# Substitutions in a nanobody against a polymorphic toxin type 30 domain

The target was a polymorphic toxin type 30 domain-containing protein from Actinomycetes.

Target sequence: MRALKPDPNGGAQKGIEYKRKDPETGNTVRLRVHDKDGTAPEGSNAANGDVYRISIGGRYQDEAGNLYHRQVHNPNSPNYNAAAANRTHIPWPSQHPLPY

Starting nanobody, numbered sequentially: QVQLVESGGGLAQAGGSLRLSCAASGRTSDILEVAWFRQPPGKEREFVAAGQTESEKTYYADSVKGRFTISRDNAKNTVYLQMNSLKPEDTAVYYCAAIEFVTGLYGKLYFYWGQGTQVTVSS

The predicted pose of the binder on its target:
Amino acid sequence: MRALKPDPNGGAQKGIEYKRKDPETGNTVRLRVHDKDGTAPEGSNAANGDVYRISIGGRYQDEAGNLYHRQVHNPNSPNYNAAAANRTHIPWPSQHPLPY
Amino acid sequence: QVQLVESGGGLAQAGGSLRLSCAASGRTSDILEVAWFRQPPGKEREFVAAGQTESEKTYYADSVKGRFTISRDNAKNTVYLQMNSLKPEDTAVYYCAAIEFVTGLYGKLYFYWGQGTQVTVSS
């Protein structure tokens, strides 16, 4: 687990990343938690508060367990999907302590 | 399921020491982090210290750096908070908390709290 650097462009200022390798699949599994991102699209989960993201083998996961391409958030990619990009930024439960 | 139980709280004099324990039981193999939080009287809960289970990385609130040390005994599934040079401002209910990250076809987070242990530091 490591601390994320503050984004100098007004994005997230606090966060952590946890990373491990799944020994059965060889996939890198990543958990990333960060505070409100001022550069995120207006009305998005990341713009509204603390969020987390889970990725498995570089693909992002929504709350239902669906996996999306690593470029799902990139408007310049053919894999871009704004709704899925938002769903993969899952709101941190407000009653639970932040890990930073 | 994971269960967390704090112990070691009590009354201390300013300048004194206490050691808190957080014993974890149940399925503990996927715990990422154990942290200590405290809630002073009339204030919101605040972060104190955290330790990762898969590394030796530790993190401290600025108000406790150099005075408090988090450690763990993996054989006992127990995390400790050694509190030295206690101040009246350290008076609070101390909670341990854990984050479990279960992986497989997809990942899932689980969050656990202990019931808390009271620490009172008299001047």
């Amino acid at each position: 687990m490591r601390a994320l650097k503050p984004d100098p462009n007004g994005g997230a200022q606090k966060g952590i990343e946890y990373k491990r390798k799944d020994p059965e699949t060889g996939n890198t599994v990543r958990l990333r938690v960060h505070d409100k991102d001022g550069t995120a699209p207006e009305g998005s989960n990341a713009a509204n508060g603390d969020v987390y993201r889970i990725s498995i083998g570089g693909r992002y996961q929504d709350e239902a367990g669906n996996l999306y391409h690593r470029q799902v958030h990139n408007p310049n990619s053919p894999n871009y999907n704004a709704a899925a990009a938002n769903r993969t930024h899952i709101p941190w439960p407000s009653q639970h302590p932040l890990p930073y | 399921q994971v269960q967390l139980v704090e112990s070691g709280g009590g009354l201390a004099q300013a300048g004194g020491s206490l050691r808190l324990s957080c014993a974890a039981s149940g399925r503990t193999s996927d715990i990422l982090e154990v942290a200590w939080f405290r809630q002073p009287p009339g204030k919101e809960r605040e972060f104190v210290a955290a330790g990762q289970t898969e590394s030796e990385k530790t993190y401290y609130a600025d108000s406790v750096k150099g005075r408090f040390t988090i450690s763990r005994d993996n054989a006992k599934n127990t995390v400790y908070l050694q509190m030295n040079s206690l101040k009246p401002e350290d008076t609070a209910v101390y909670y341990c908390a854990a984050i479990e990250f279960v992986t497989g076809l997809y990942g899932k987070l689980y969050f656990y709290w202990g019931q808390g242990t009271q620490v009172t530091v008299s001047s």

Nothing was measured in the laboratory; all structures and effects are computed predictions.

## Trial 1: I99→E, Y106→F

With I99→E and Y106→F in CDR3, the modelled interface deteriorated sharply from the reference (the best design so far, here the starting nanobody). I99 had packed against target P99, and Y106 against target Q61 and G65. The variant could not be placed reliably. A charge beside proline may have been costly, but the lost hydroxyl was not tested separately.

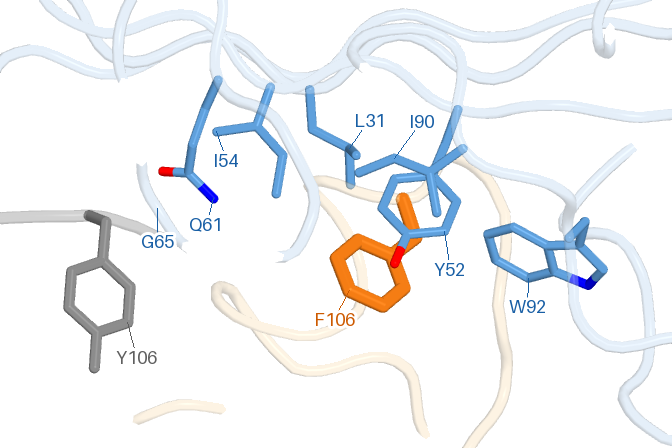
Y106→F overlaid on the earlier pose near target Q61 and G65, with the old side chain gray, the new one orange and target residues blue. In every panel, a dashed line is a polar contact in that particular model; the discussion ignores those that don't recur across predictions.

## Trial 2: L32→Y, Q52→S, F111→A

Together, L32→Y (CDR1), Q52→S (CDR2) and F111→A (CDR3) were predicted to impair binding. L32 had touched target M1 and Y18, Q52 had hydrogen-bonded to the target M1 backbone, and F111 had covered target W92, P93 and H96. Alanine offers those rings little surface, although the uncertain pose left the cause open.

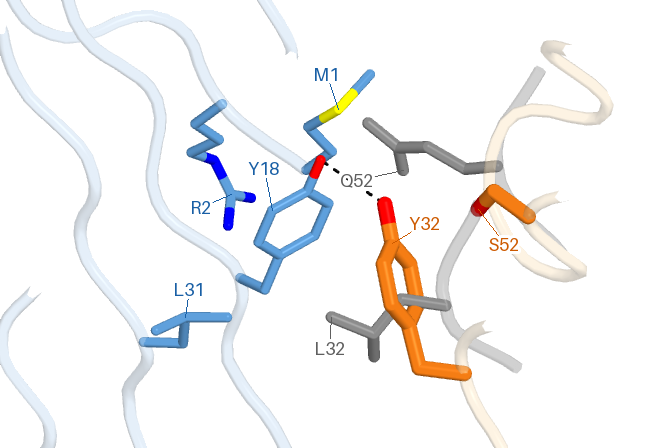
L32→Y and Q52→S near target M1 and Y18.

## Trial 3: T58→R

T58→R in CDR2 was predicted to be helpful and entered the reference. Neither side chain contacted the target consistently. Binder A35 gained packing against target P97, while binder E33 and Q52 lost interactions with target M1. These changes did not explain the gain.

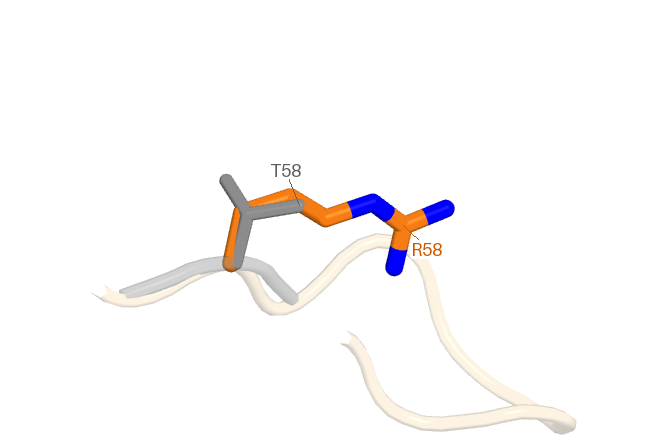
T58→R, with the old binder overlaid on the new pose and no target residue close enough to draw.

## Trial 4: L109→V

L109→V in CDR3 was expected to reduce affinity. Leucine had packed against target L31, Y52 and W92; valine kept the first two but exchanged W92 for I54. The shorter side chain probably filled this hydrophobic patch less well.

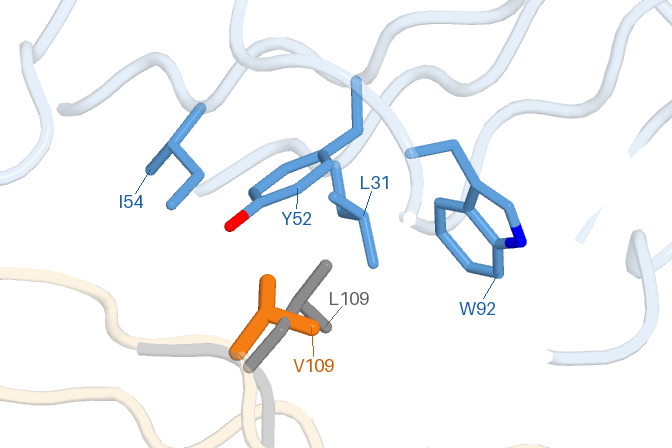
L109→V among target L31, Y52, I54 and W92.

## Trial 5: Q52→E, L109→V

Pairing Q52→E with L109→V was predicted to be harmful. The pose shifted, and binder position 52 traded a hydrogen bond to the target P99 backbone for packing against target M1. Valine again missed target W92. Since L109→V was unfavorable alone, glutamate could not be blamed.

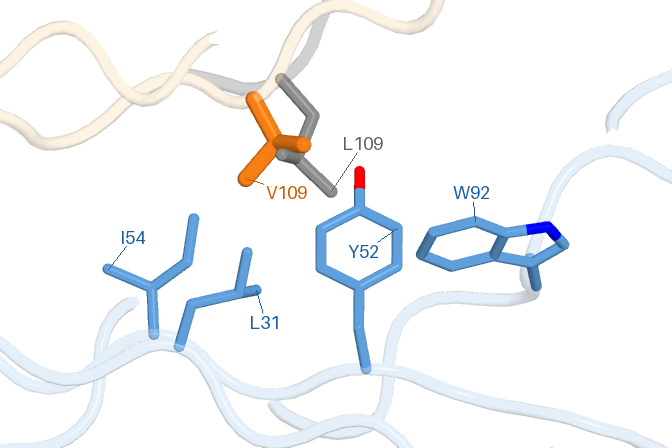
L109→V beside target L31, Y52, I54 and W92.

## Trial 6: Y106→N, L109→W

Y106→N with L109→W was predicted to impair binding severely, and no dependable pose emerged. Asparagine removed the ring that had rested on target Q61 and G65, while tryptophan may have been too bulky for leucine's place against target L31, Y52 and W92.

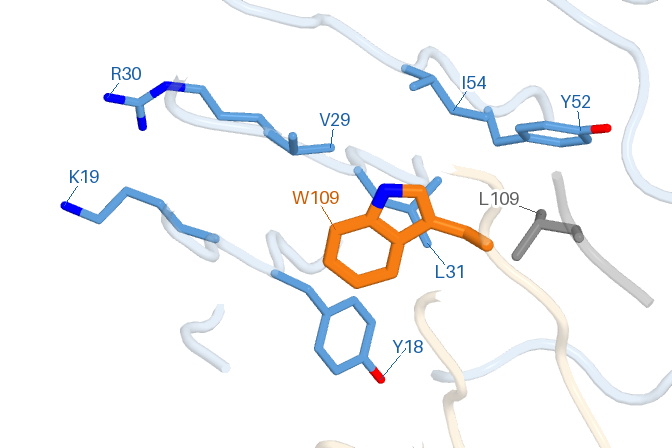
L109→W near target L31, Y52 and I54.

## Trial 7: D30→S, F101→Y

The modelled interface deteriorated greatly with D30→S (CDR1) and F101→Y (CDR3). D30 had formed a salt bridge with target R20, and F101 had packed among target Y18, V29, L31 and I54. Losing the charge or adding a hydroxyl to that nonpolar patch could each have mattered, but the pose was too uncertain to tell.

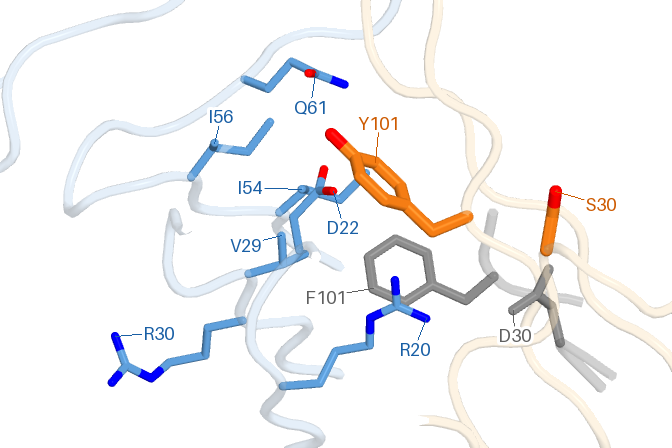
D30→S and F101→Y near target R20, V29 and I54.

## Trial 8: Y59→R, F111→M

Y59→R (CDR2) and F111→M were together expected to reduce affinity. Position 59 exchanged packing against target Y100 for a hydrogen bond to the target P99 backbone. Methionine still touched target W92, P93 and H96, but binder E33, A35 and I99 each lost packing, suggesting a looser fit along the target's C-terminal loop.

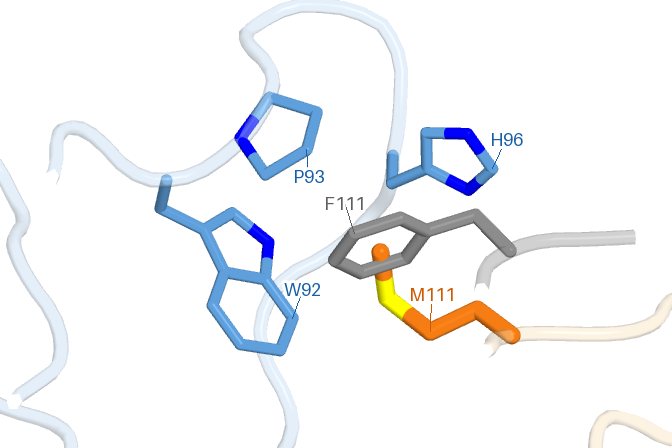
F111→M against target W92, P93 and H96.

## Trial 9: Y59→H, Y106→G

The combination of Y59→H and Y106→G was predicted to be harmful. Histidine did not maintain the contact with target Y100. Glycine made a backbone hydrogen bond to target Q61 but lacked tyrosine's packing against Q61 and G65. Both substitutions thus gave up aromatic contacts.

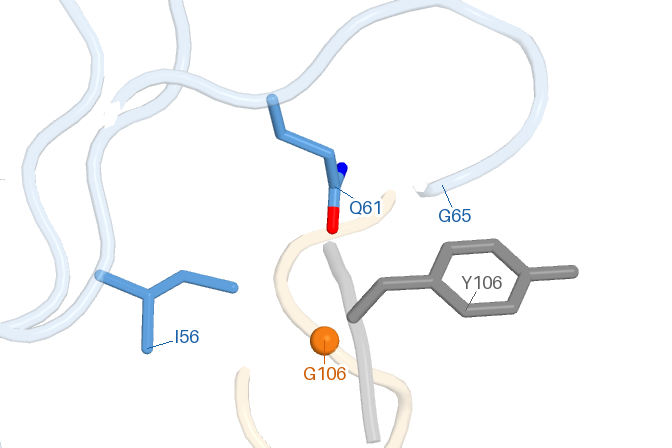
Y106→G near target Q61 and G65.

## Trial 10: G107→S, F111→L

With the CDR3 substitutions G107→S and F111→L, the modelled interface deteriorated. Serine preserved the backbone hydrogen bond to target Q61. Leucine retained target P93 and H96 but lost W92, and binder A97 and I99 lost contact with nearby target prolines. Reduced packing was a plausible cause.

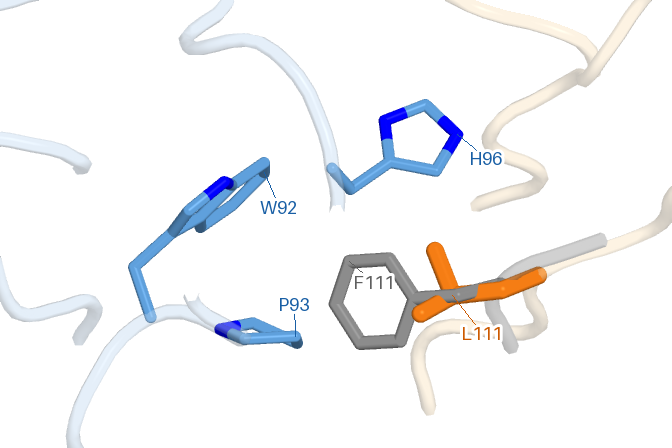
F111→L beside target W92, P93 and H96.

## Trial 11: A35→M, F111→L

A35→M (CDR1) with F111→L was predicted to impair binding. Alanine had sat against target P97, whereas the longer methionine only grazed target H96. Leucine again missed target W92, so either change could have contributed.

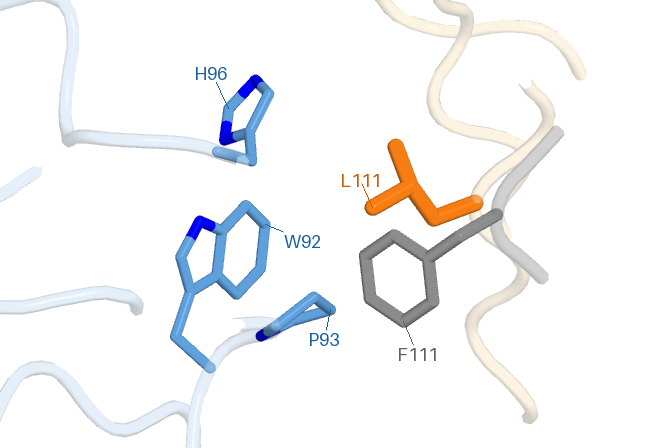
F111→L near target W92, P93 and H96.

## Trial 12: E33→I, E54→D, K57→S

E33→I (CDR1) with E54→D and K57→S (CDR2) was expected to enhance affinity, and all three joined the reference. In a shifted pose, I33 packed against target Y18, whereas glutamate had touched target P99. Position 54 left target M1 for a salt bridge with target R20, which binder D30 relinquished. S57 hydrogen-bonded to the target M1 backbone, where lysine had made no consistent contact. Framework F47 also gained target P99 and Y100. The benefit could not be assigned to one substitution.

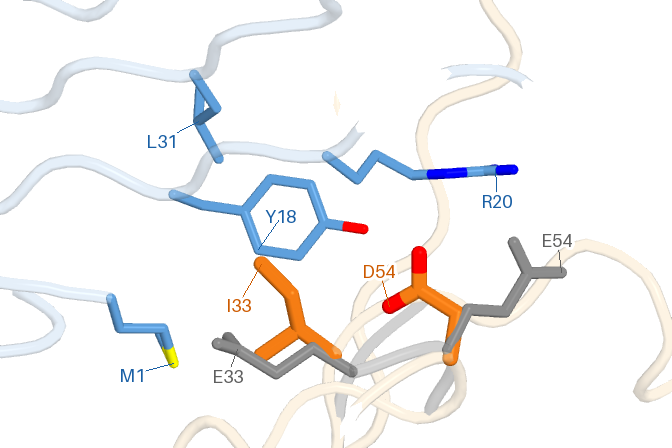
E33→I and E54→D near target M1, Y18 and R20, with the old binder overlaid on the new pose.

## Trial 13: L32→E, F111→M

L32→E with F111→M was predicted to be harmless but no better, so the reference stood. Glutamate kept leucine's packing against target R20, added a salt bridge to it and hydrogen-bonded to target Y18. Methionine kept target W92 and H96 but lost P93. Gains and losses may have cancelled.

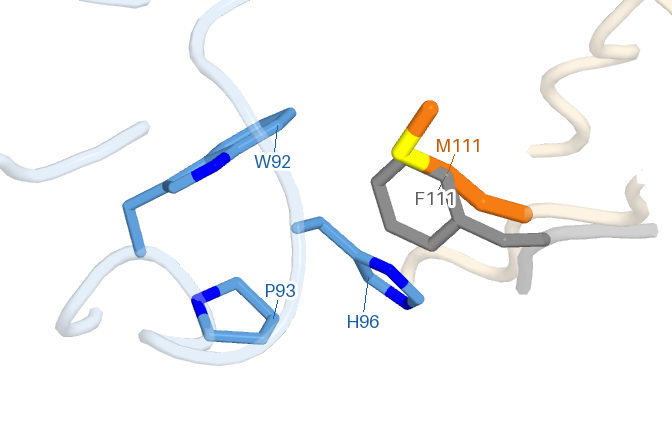
F111→M near target W92, P93 and H96.

## Trial 14: Q52→E, T103→Y

The modelled interface improved with Q52→E and T103→Y (CDR3), which were carried forward. Glutamate retained the hydrogen bonds to the target M1 and K19 backbone and packed against K19 instead of Y18, plausibly suiting that basic residue. Threonine had scarcely reached target V29, whereas the larger tyrosine packed against target I56. Binder S29 also gained a backbone hydrogen bond to target R20.

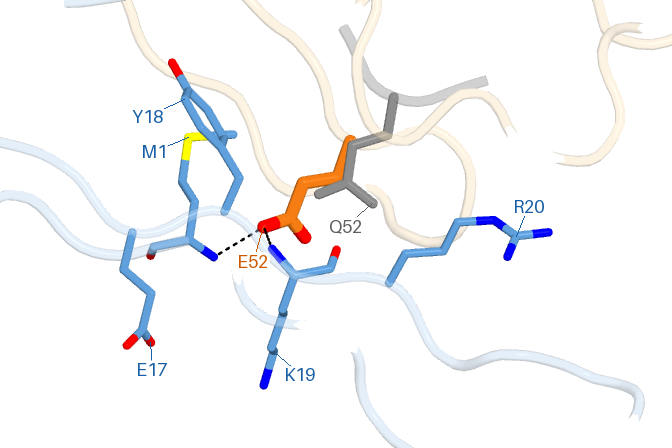
Q52→E near target M1, Y18 and K19.

## Trial 15: I33→A, E52→R, D54→R

I33→A, E52→R and D54→R were jointly predicted to be very harmful. The pose shifted, and alanine lost the packing against target Y18. R52 lacked glutamate's hydrogen bonds to target M1 and K19. R54 hydrogen-bonded to target Y18 but brought positive charge close to target R20. Repulsion from this basic strand probably contributed.

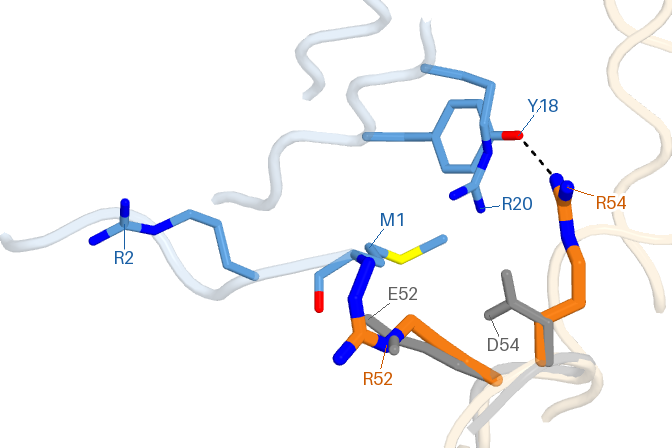
E52→R and D54→R near target M1, Y18 and R20, with the old binder overlaid on the new pose.

## Trial 16: F101→I, G107→Y

F101→I with G107→Y was predicted to improve binding and became the reference. Isoleucine kept target V29 and I54 and exchanged I56 for R20. Glycine had only brushed target Q61; tyrosine made a backbone hydrogen bond to it, packed against target V29 and I56, and hydrogen-bonded to target D22, T25 and N27. Binder Y103 moved from target I56 to T25. The smaller isoleucine may have made room for Y107, but neither was tested alone.

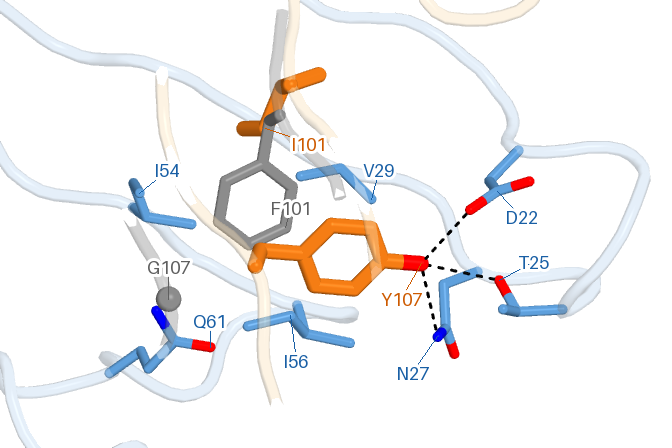
F101→I and G107→Y among target D22, T25, N27, V29, I54, I56 and Q61.

## Final design and target preferences

The trial 16 design was best overall, with a confidently modelled interface predicted to be far better than the starting one. It carried E33→I, Q52→E, E54→D, K57→S, T58→R, F101→I, T103→Y and G107→Y.

Final sequence: QVQLVESGGGLAQAGGSLRLSCAASGRTSDILIVAWFRQPPGKEREFVAAGETDSESRYYADSVKGRFTISRDNAKNTVYLQMNSLKPEDTAVYYCAAIEIVYGLYYKLYFYWGQGTQVTVSS

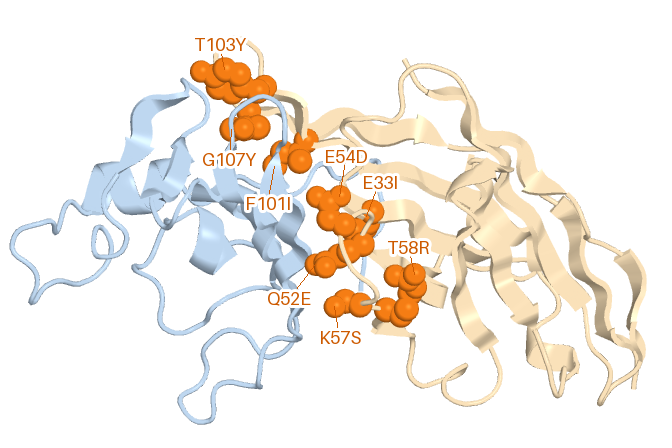
The final complex, with the target pale blue, the binder pale orange and substituted side chains as orange spheres.

The predictions favored acidic binder residues at 52 and 54, facing target K19 and R20, and nonpolar L32 and I33 against target Y18. In CDR3, they favored hydrophobic I101 and L109 on target V29, L31, Y52 and I54, with tyrosines at 103, 106 and 107. Y107 supplied both a ring for packing and a hydroxyl suited to polar neighbors. Binder I99, F111, Y59 and framework F37, F47 and W113 covered the target's proline-rich C-terminal loop, which appeared to suit nonpolar and aromatic side chains. R58 was favored for unclear reasons.

The predictions argued against shortening binder L109 to valine. With less certainty, because these changes came in combinations, they also disfavored arginines at 52 and 54, charge at 99, tryptophan at 109, and replacing the aromatic residues at 59, 106 or 111.